# Design review: a nanobody against a plant MIF4G domain

The nanobody covers a mostly helical patch, with an adjoining loop, on a MIF4G domain-containing protein from flowering plants (Mesangiospermae). The surface mixes hydrophobic and polar side chains.

Target sequence: MTAPEQEAERRDKERMVKLRTLGNIRLIGELLKQKMVPEKIVHHIVQVLLGPDDKACPAEENVEAICQFFNTIGKQLDESPKSRRINDAYFNRLKELTSNPQLAPRLRFMVQDVLDLRTSNWVPRREEVICLLLNILL

Starting nanobody: QWQLVESGGGLVQAGGSLRLSCTASGFTVSTAYVGWYRQTAGNEREWVAFIFGDGPPDYADSVKGRFTISRDNAKNTVYLQMNSLKPEDTAVYYCAAFGIRRAGASWGQGTPVTVSS

Folding the sequences together gives this model.
């Protein structure tokens, strides 16, 4: 196998792992919404993705997975007072990541979008605009 | 090829005990989130117990104190010890495993448990 072929195969394997990770994260989030997994599992997954060292920058694939996870389950975590306090700590860490130069700008924007989503009480911008339009018309 | 096989189901009298087994192939159970679920006729599947990492197991309120989940890493197997069984424990029991990176989600085919009064 030539060097270009070895690099192409390595990139394909990395893409497959990323797609599998994002798919698994979405599945687990949907199971939580249906109360098929306990909230404890969700907290464990977030802690694994963030890593044990609060001062280290997580891997870029972990940051992307964290953002996807909170888009799926962040509202539900905030609805439980116990989980909300834990969620506050996660979002303090996420806020620090938005200015971390070790993250690519795209990932810093993704993290900022999640922070903004929580600030708007988990109402996506598109739905927020629709709700404002309905309030005007009504 | 991620596979889970449940075994150990059967007919038992109320107050009795059964041990269910969930043997994995294609992945290592100690690196996965593994749970037991059950489904009664006409109802949705409900979770029963979970084990993950080195953390303590977690249980549904309806089975706390009666059921115990455990893992044998050498046999790549997760168990559900069910004691003090009641007729309402009658269900098809499934194990499921999921991971974040290398493990996908996988379900077994189920093992029926009938608890007679």

All structures and outcomes here are computed rather than measured, and real binding may differ. Numbering is sequential along each chain and follows no antibody scheme.

Initially, binder framework residues Y37, R45, W47 and W107 surround target M36. Binder Y33, F50, F52 and F98 gather around target I41, while the CDR3 backbone hydrogen-bonds to target N24. Each mutant is made from, and compared with, the best design so far, called the reference.

## Y33→W + A103→Y

In CDR1, Y33 lies against target I41, H44 and I45 and hydrogen-bonds to H44. In CDR3, A103 only grazes target R20 and N24. The mutant should bind more avidly than the starting design, and becomes the reference.

W33 contacts target K40, I41 and H44 without the hydrogen bond, and Y103 makes a backbone hydrogen bond with target N24. Binder F98 and I100 newly reach target L31 and V48, respectively. Either mutation could account for the gain.

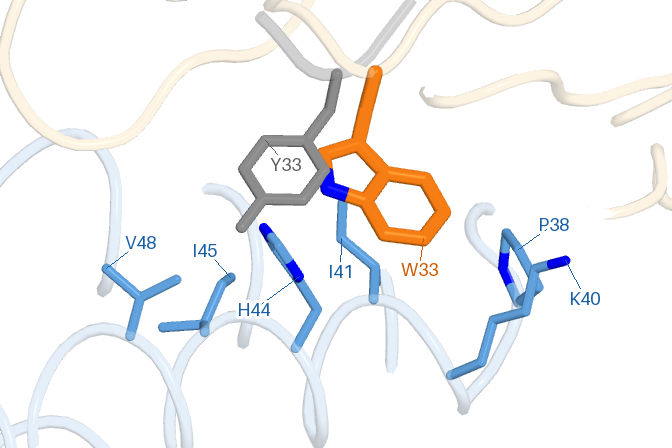
Y33→W near target K40, I41, H44 and I45, with the old side chain gray, the new one orange and target residues blue. These views use one predicted model apiece and draw its polar contacts as dashes; some don't hold up in repeat predictions, and the text doesn't count them.

## G99→S

G99, in CDR3, hydrogen-bonds to target N24 through its backbone. The serine mutant looks like a far worse binder than the reference in the prediction, with no reliable placement on the target. A side chain may disturb the loop in this background.

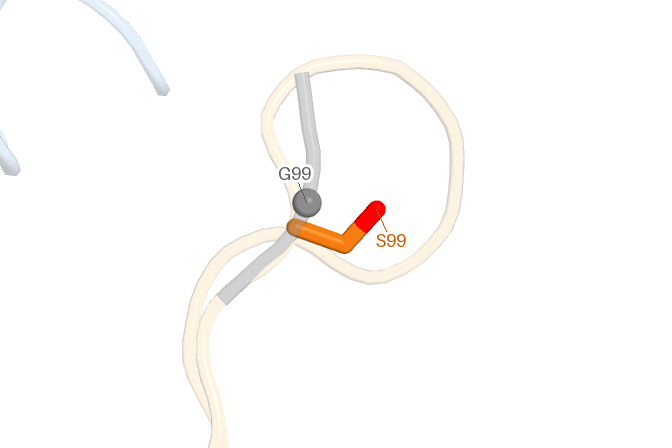
G99→S, with no target residue close enough to draw.

## G99→Y

Tyrosine replaces the same glycine, a backbone partner of target N24. Against the reference, this mutant ranks lower for predicted binding. Its pose is uncertain, and since tyrosine costs less than serine, bulk alone cannot explain the losses.

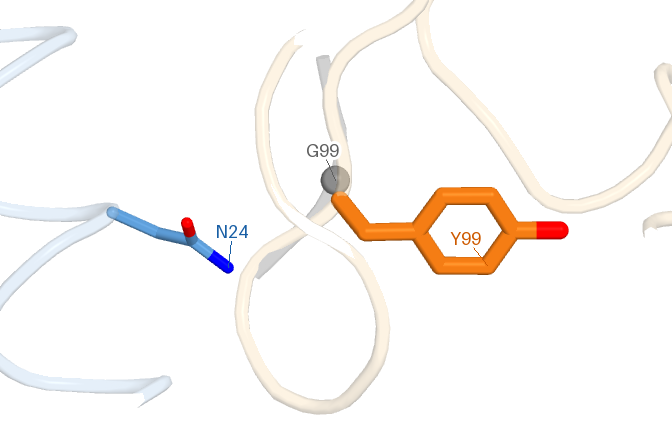
G99→Y beside target N24.

## F52→Y + G99→S + Y103→A

F52, in CDR2, rests on target H44, while G99 and Y103 make backbone hydrogen bonds with target N24. Predicted affinity falls sharply relative to the reference, and no dependable complex emerges. G99→S is already costly alone, so the effects of the other mutations are unclear.

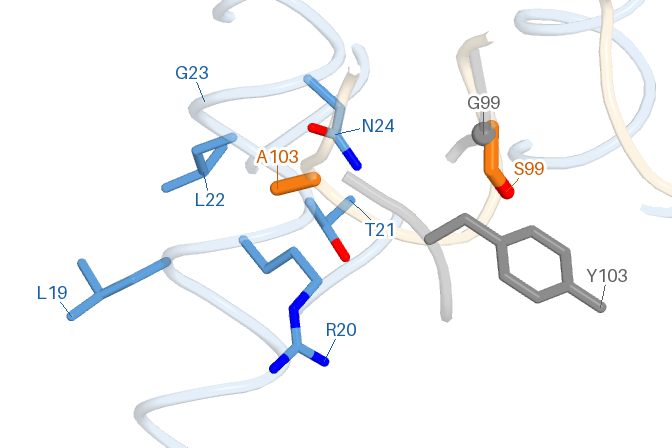
Y103→A and G99→S laid onto the reference pose, near target R20, G23 and N24.

## I100→W + A105→V

In CDR3, I100 touches target I45 and V48 and has a backbone hydrogen bond to N24, while A105 touches target L27. Following these mutations, the target is expected to be bound far worse than by the reference. The pose is unresolved. Tryptophan may be too large for this hydrophobic site, though valine could also contribute.

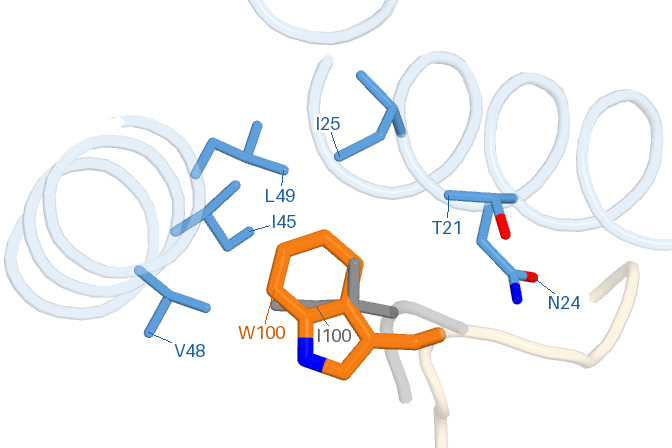
I100→W among target N24, I25, I45 and V48.

## R101→W

R101, in CDR3, hydrogen-bonds to target N62 and, through the backbone, to R20. The mutant is predicted to bind far less tightly than the reference, and cannot be placed reliably. A rigid indole probably cannot replace arginine's long, flexible polar reach.

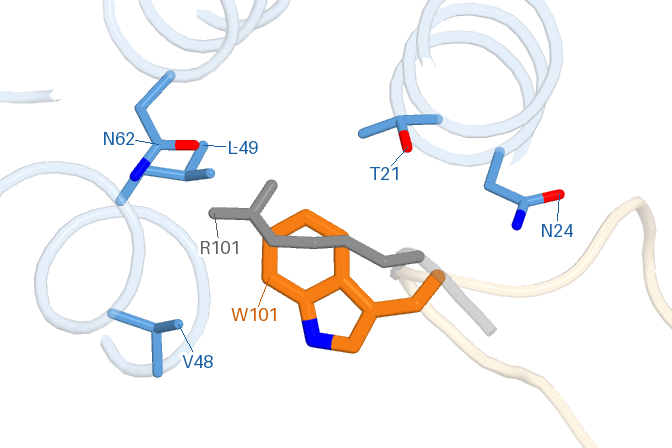
R101→W near target T21, L49 and N62.

## W33→Y + F52→Y + G99→S

W33 contacts target K40, I41 and H44, F52 contacts target H44, and the G99 backbone bonds to target N24. This mutant should bind far more avidly than the reference, and all three mutations carry forward.

Y33 recovers its contact with target I45 and hydrogen bond to H44. Y52 covers target I41 and H44, S99 keeps the backbone bond, and binder I100 regains target I25. The restored hydrogen bond may help, but no mutation is isolated. Serine, costly earlier, is accommodated here, suggesting that position 99 depends on its surroundings.

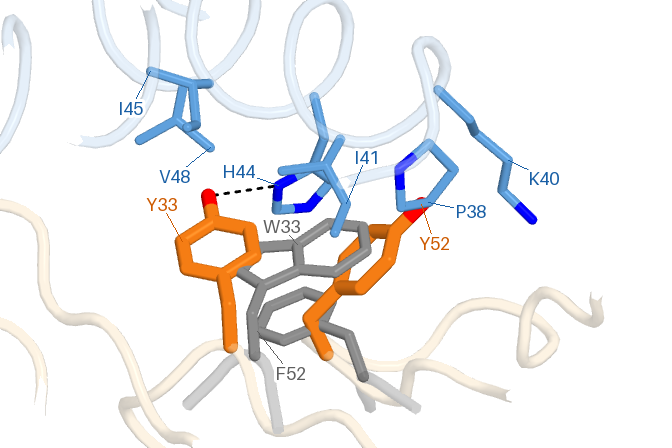
W33→Y and F52→Y against target K40, I41, H44 and I45.

## Y103→N

Y103 has a backbone hydrogen bond with target N24. As modelled, the asparagine mutant looks like a much worse binder than the reference. N103 only brushes target R20 and N24, and binder W47 loses target M36, although binder R102 gains a backbone bond to target N24. The aromatic ring may help seat the loop.

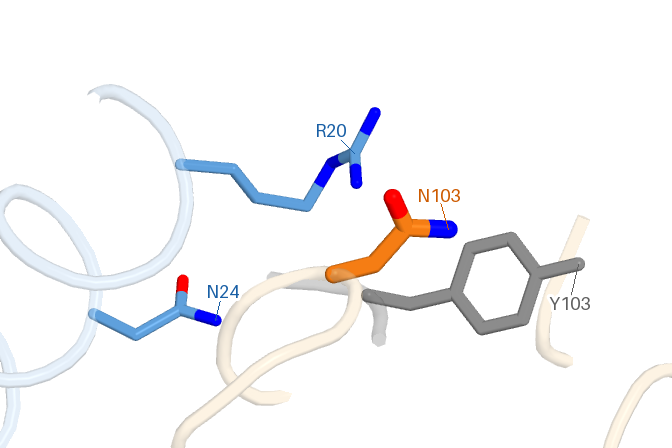
Y103→N beside target R20 and N24.

## R101→G

In this reference, R101 hydrogen-bonds to target N62. By comparison, the glycine mutant ranks far lower for predicted binding and has no settled pose. Glycine removes the polar side chain and may loosen CDR3. Together with the tryptophan result, this suggests that arginine's chemistry matters.

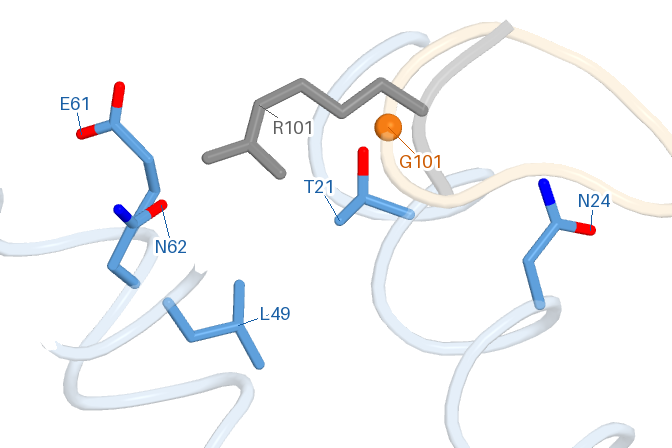
R101→G near target E61 and N62.

## T31→G + R101→G + Y103→P

T31, in CDR1, has no consistent target contact, R101 bonds to target N62, and the Y103 backbone bonds to target N24. Computed affinity drops steeply from the reference, and the placement is uncertain. Losing arginine could be enough to explain this.

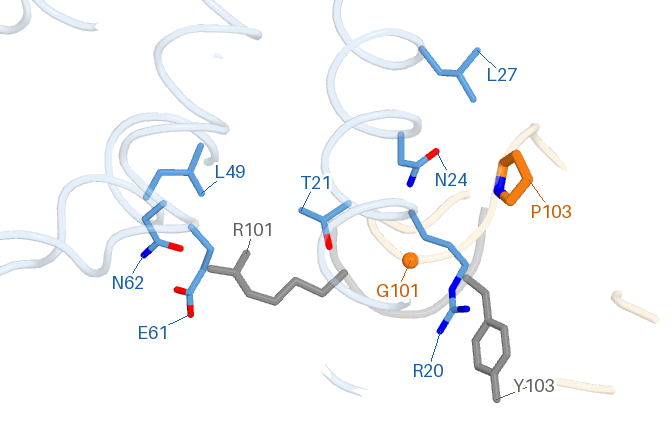
R101→G and Y103→P near target R20, N24, L27 and N62.

## R101→G + Y103→P

T31 stays, while R101 and Y103, the partners of target N62 and N24, change again. The target is predicted to be bound much worse than by the reference, with no trustworthy pose. The loss therefore does not require T31→G. Proline may constrain the loop, but its effect cannot be separated from that of R101→G.

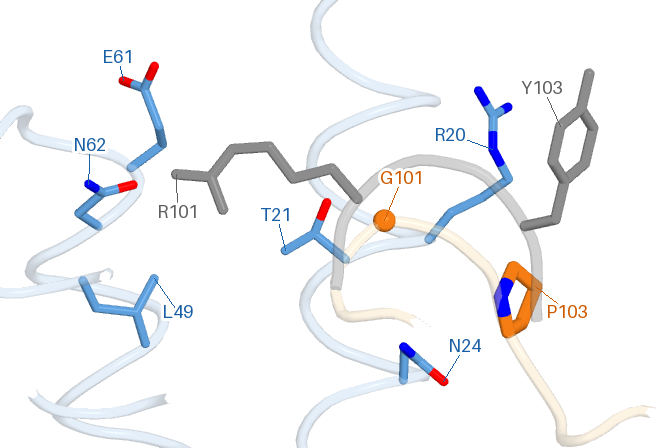
R101→G and Y103→P near target R20, N24 and N62.

## S99→T

S99 meets target N24 through a backbone hydrogen bond. The threonine mutant is predicted to bind more tightly than the reference, and replaces it.

T99 keeps that bond, and binder R102 adds a backbone bond to target N24. Binder Y103 trades its own backbone bond for packing against target G23 and N24, while binder I100 and W107 lose target I25 and M36, respectively. Threonine gains no contact itself, so its branched side chain probably acts by shaping CDR3.

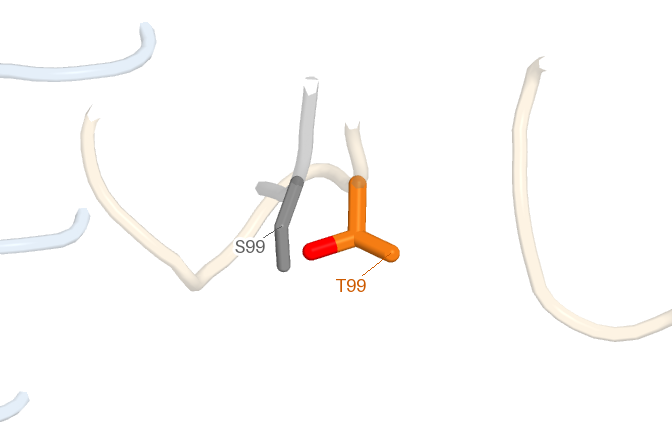
S99→T, with no target residue near enough to show.

## Y52→Q + F98→V + I100→M

Y52 covers target I41 and H44, and F98, in CDR3, sits against target I28, V37 and I41. I100 touches target I45 and V48, with a backbone bond to N24. The mutant should bind far less avidly than the reference, and its pose is undetermined. Removing two aromatic rings plausibly weakens the packing around target I41, though no single mutation can be blamed.

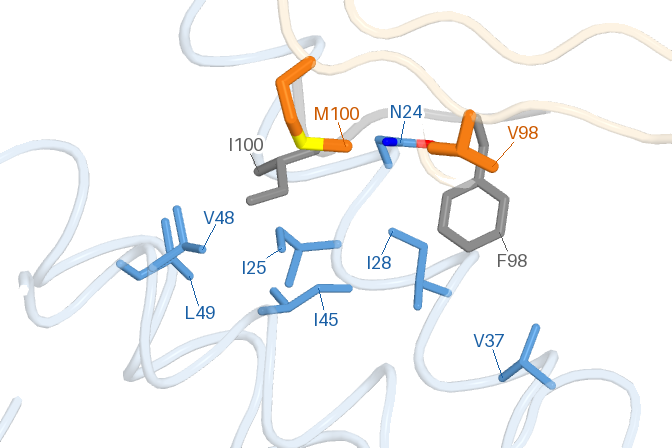
I100→M and F98→V laid onto the reference pose, near target I28, V37, I45 and V48.

## Y33→H

Y33 lies across target I41, H44 and I45, hydrogen-bonding to H44. The histidine mutant looks like a far poorer binder than the reference in the prediction, and finds no convincing placement. Its shorter, more polar ring may be unable to supply both the packing and the hydrogen bond.

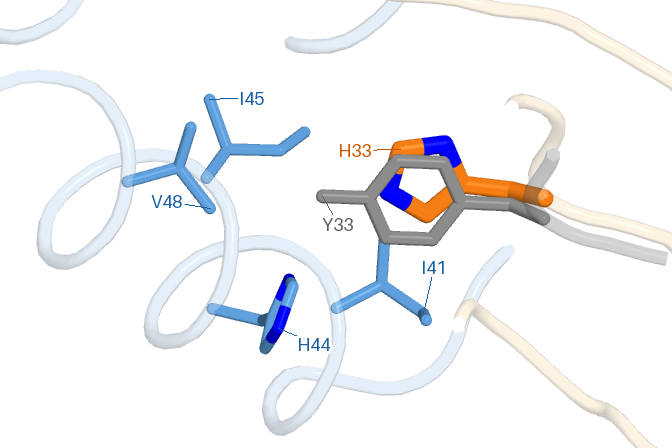
Y33→H beside target I41, H44, I45 and V48.

## Y52→M

Y52 rests against target I41 and H44. Set against the reference, the methionine mutant ranks lower for predicted binding. M52 touches the same residues, binder D54 gains a hydrogen bond to target H44, and binder D58 loses target P38. These contacts do not clearly explain the loss, though a flat ring may fit better than a flexible chain.

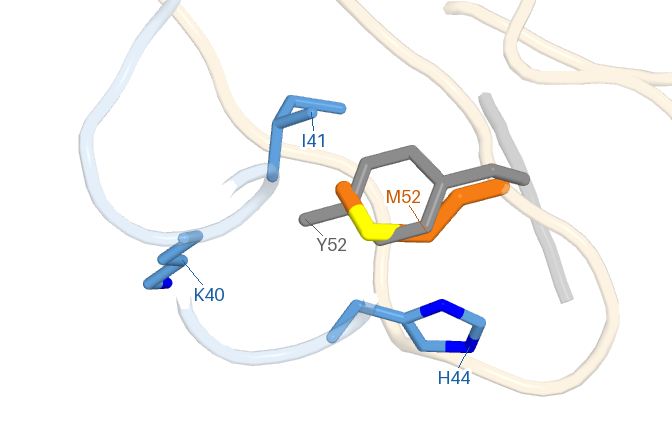
Y52→M beside target K40, I41 and H44.

## I100→N

I100 contacts target I45 and V48 while its backbone bonds to N24. With asparagine, expected affinity falls far below that of the reference, and the complex is poorly defined. A polar amide probably suits this hydrophobic site badly.

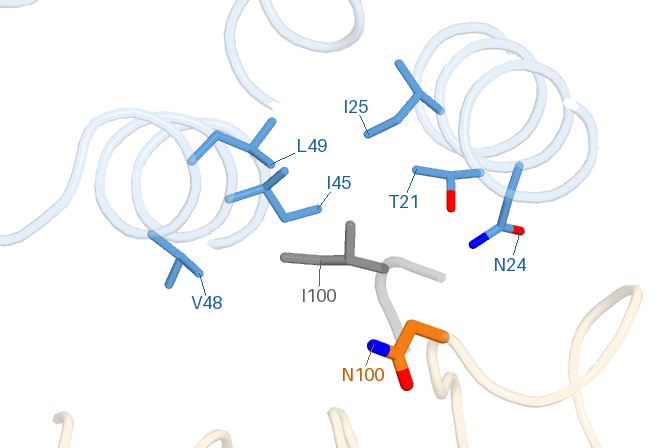
I100→N laid onto the reference pose, near target N24, I45 and V48.

## The resulting design

The best design is the S99→T mutant, which differs from the start by F52→Y + G99→T + A103→Y. It ranks far above the start for predicted binding, with a confidently modelled interface.

Final nanobody: QWQLVESGGGLVQAGGSLRLSCTASGFTVSTAYVGWYRQTAGNEREWVAFIYGDGPPDYADSVKGRFTISRDNAKNTVYLQMNSLKPEDTAVYYCAAFTIRRYGASWGQGTPVTVSS

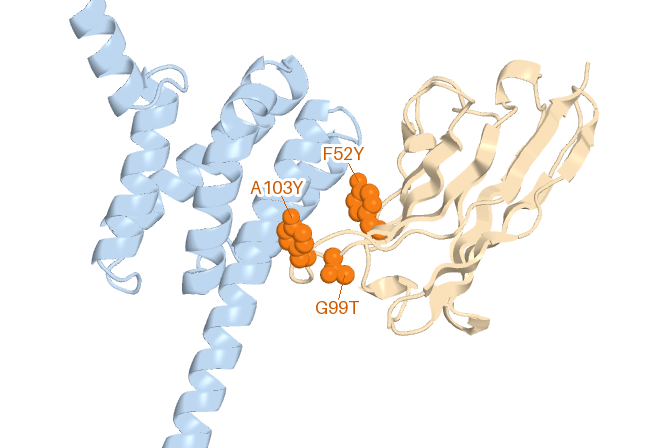
The final complex, with the target pale blue, the binder pale orange and side chains that differ from the start as orange spheres.

## What this target wants

The predictions favor aromatic packing around target I41 and H44, with tyrosine at binder positions 33 and 52 alongside F50 and F98. Binder Y37 and W47 cover target M36, though neither is varied here.

In CDR3, they favor a backbone that hydrogen-bonds to target N24, hydrophobic I100 against target I45 and V48, R101 reaching target N62, and Y103 over target G23, N24 and L27. Threonine is preferred to serine at binder position 99 when Y33, Y52 and Y103 are present, but that position appears sensitive to context.

The predictions argue against histidine at binder position 33, methionine at 52, asparagine at 100 or 103, and glycine or tryptophan at 101.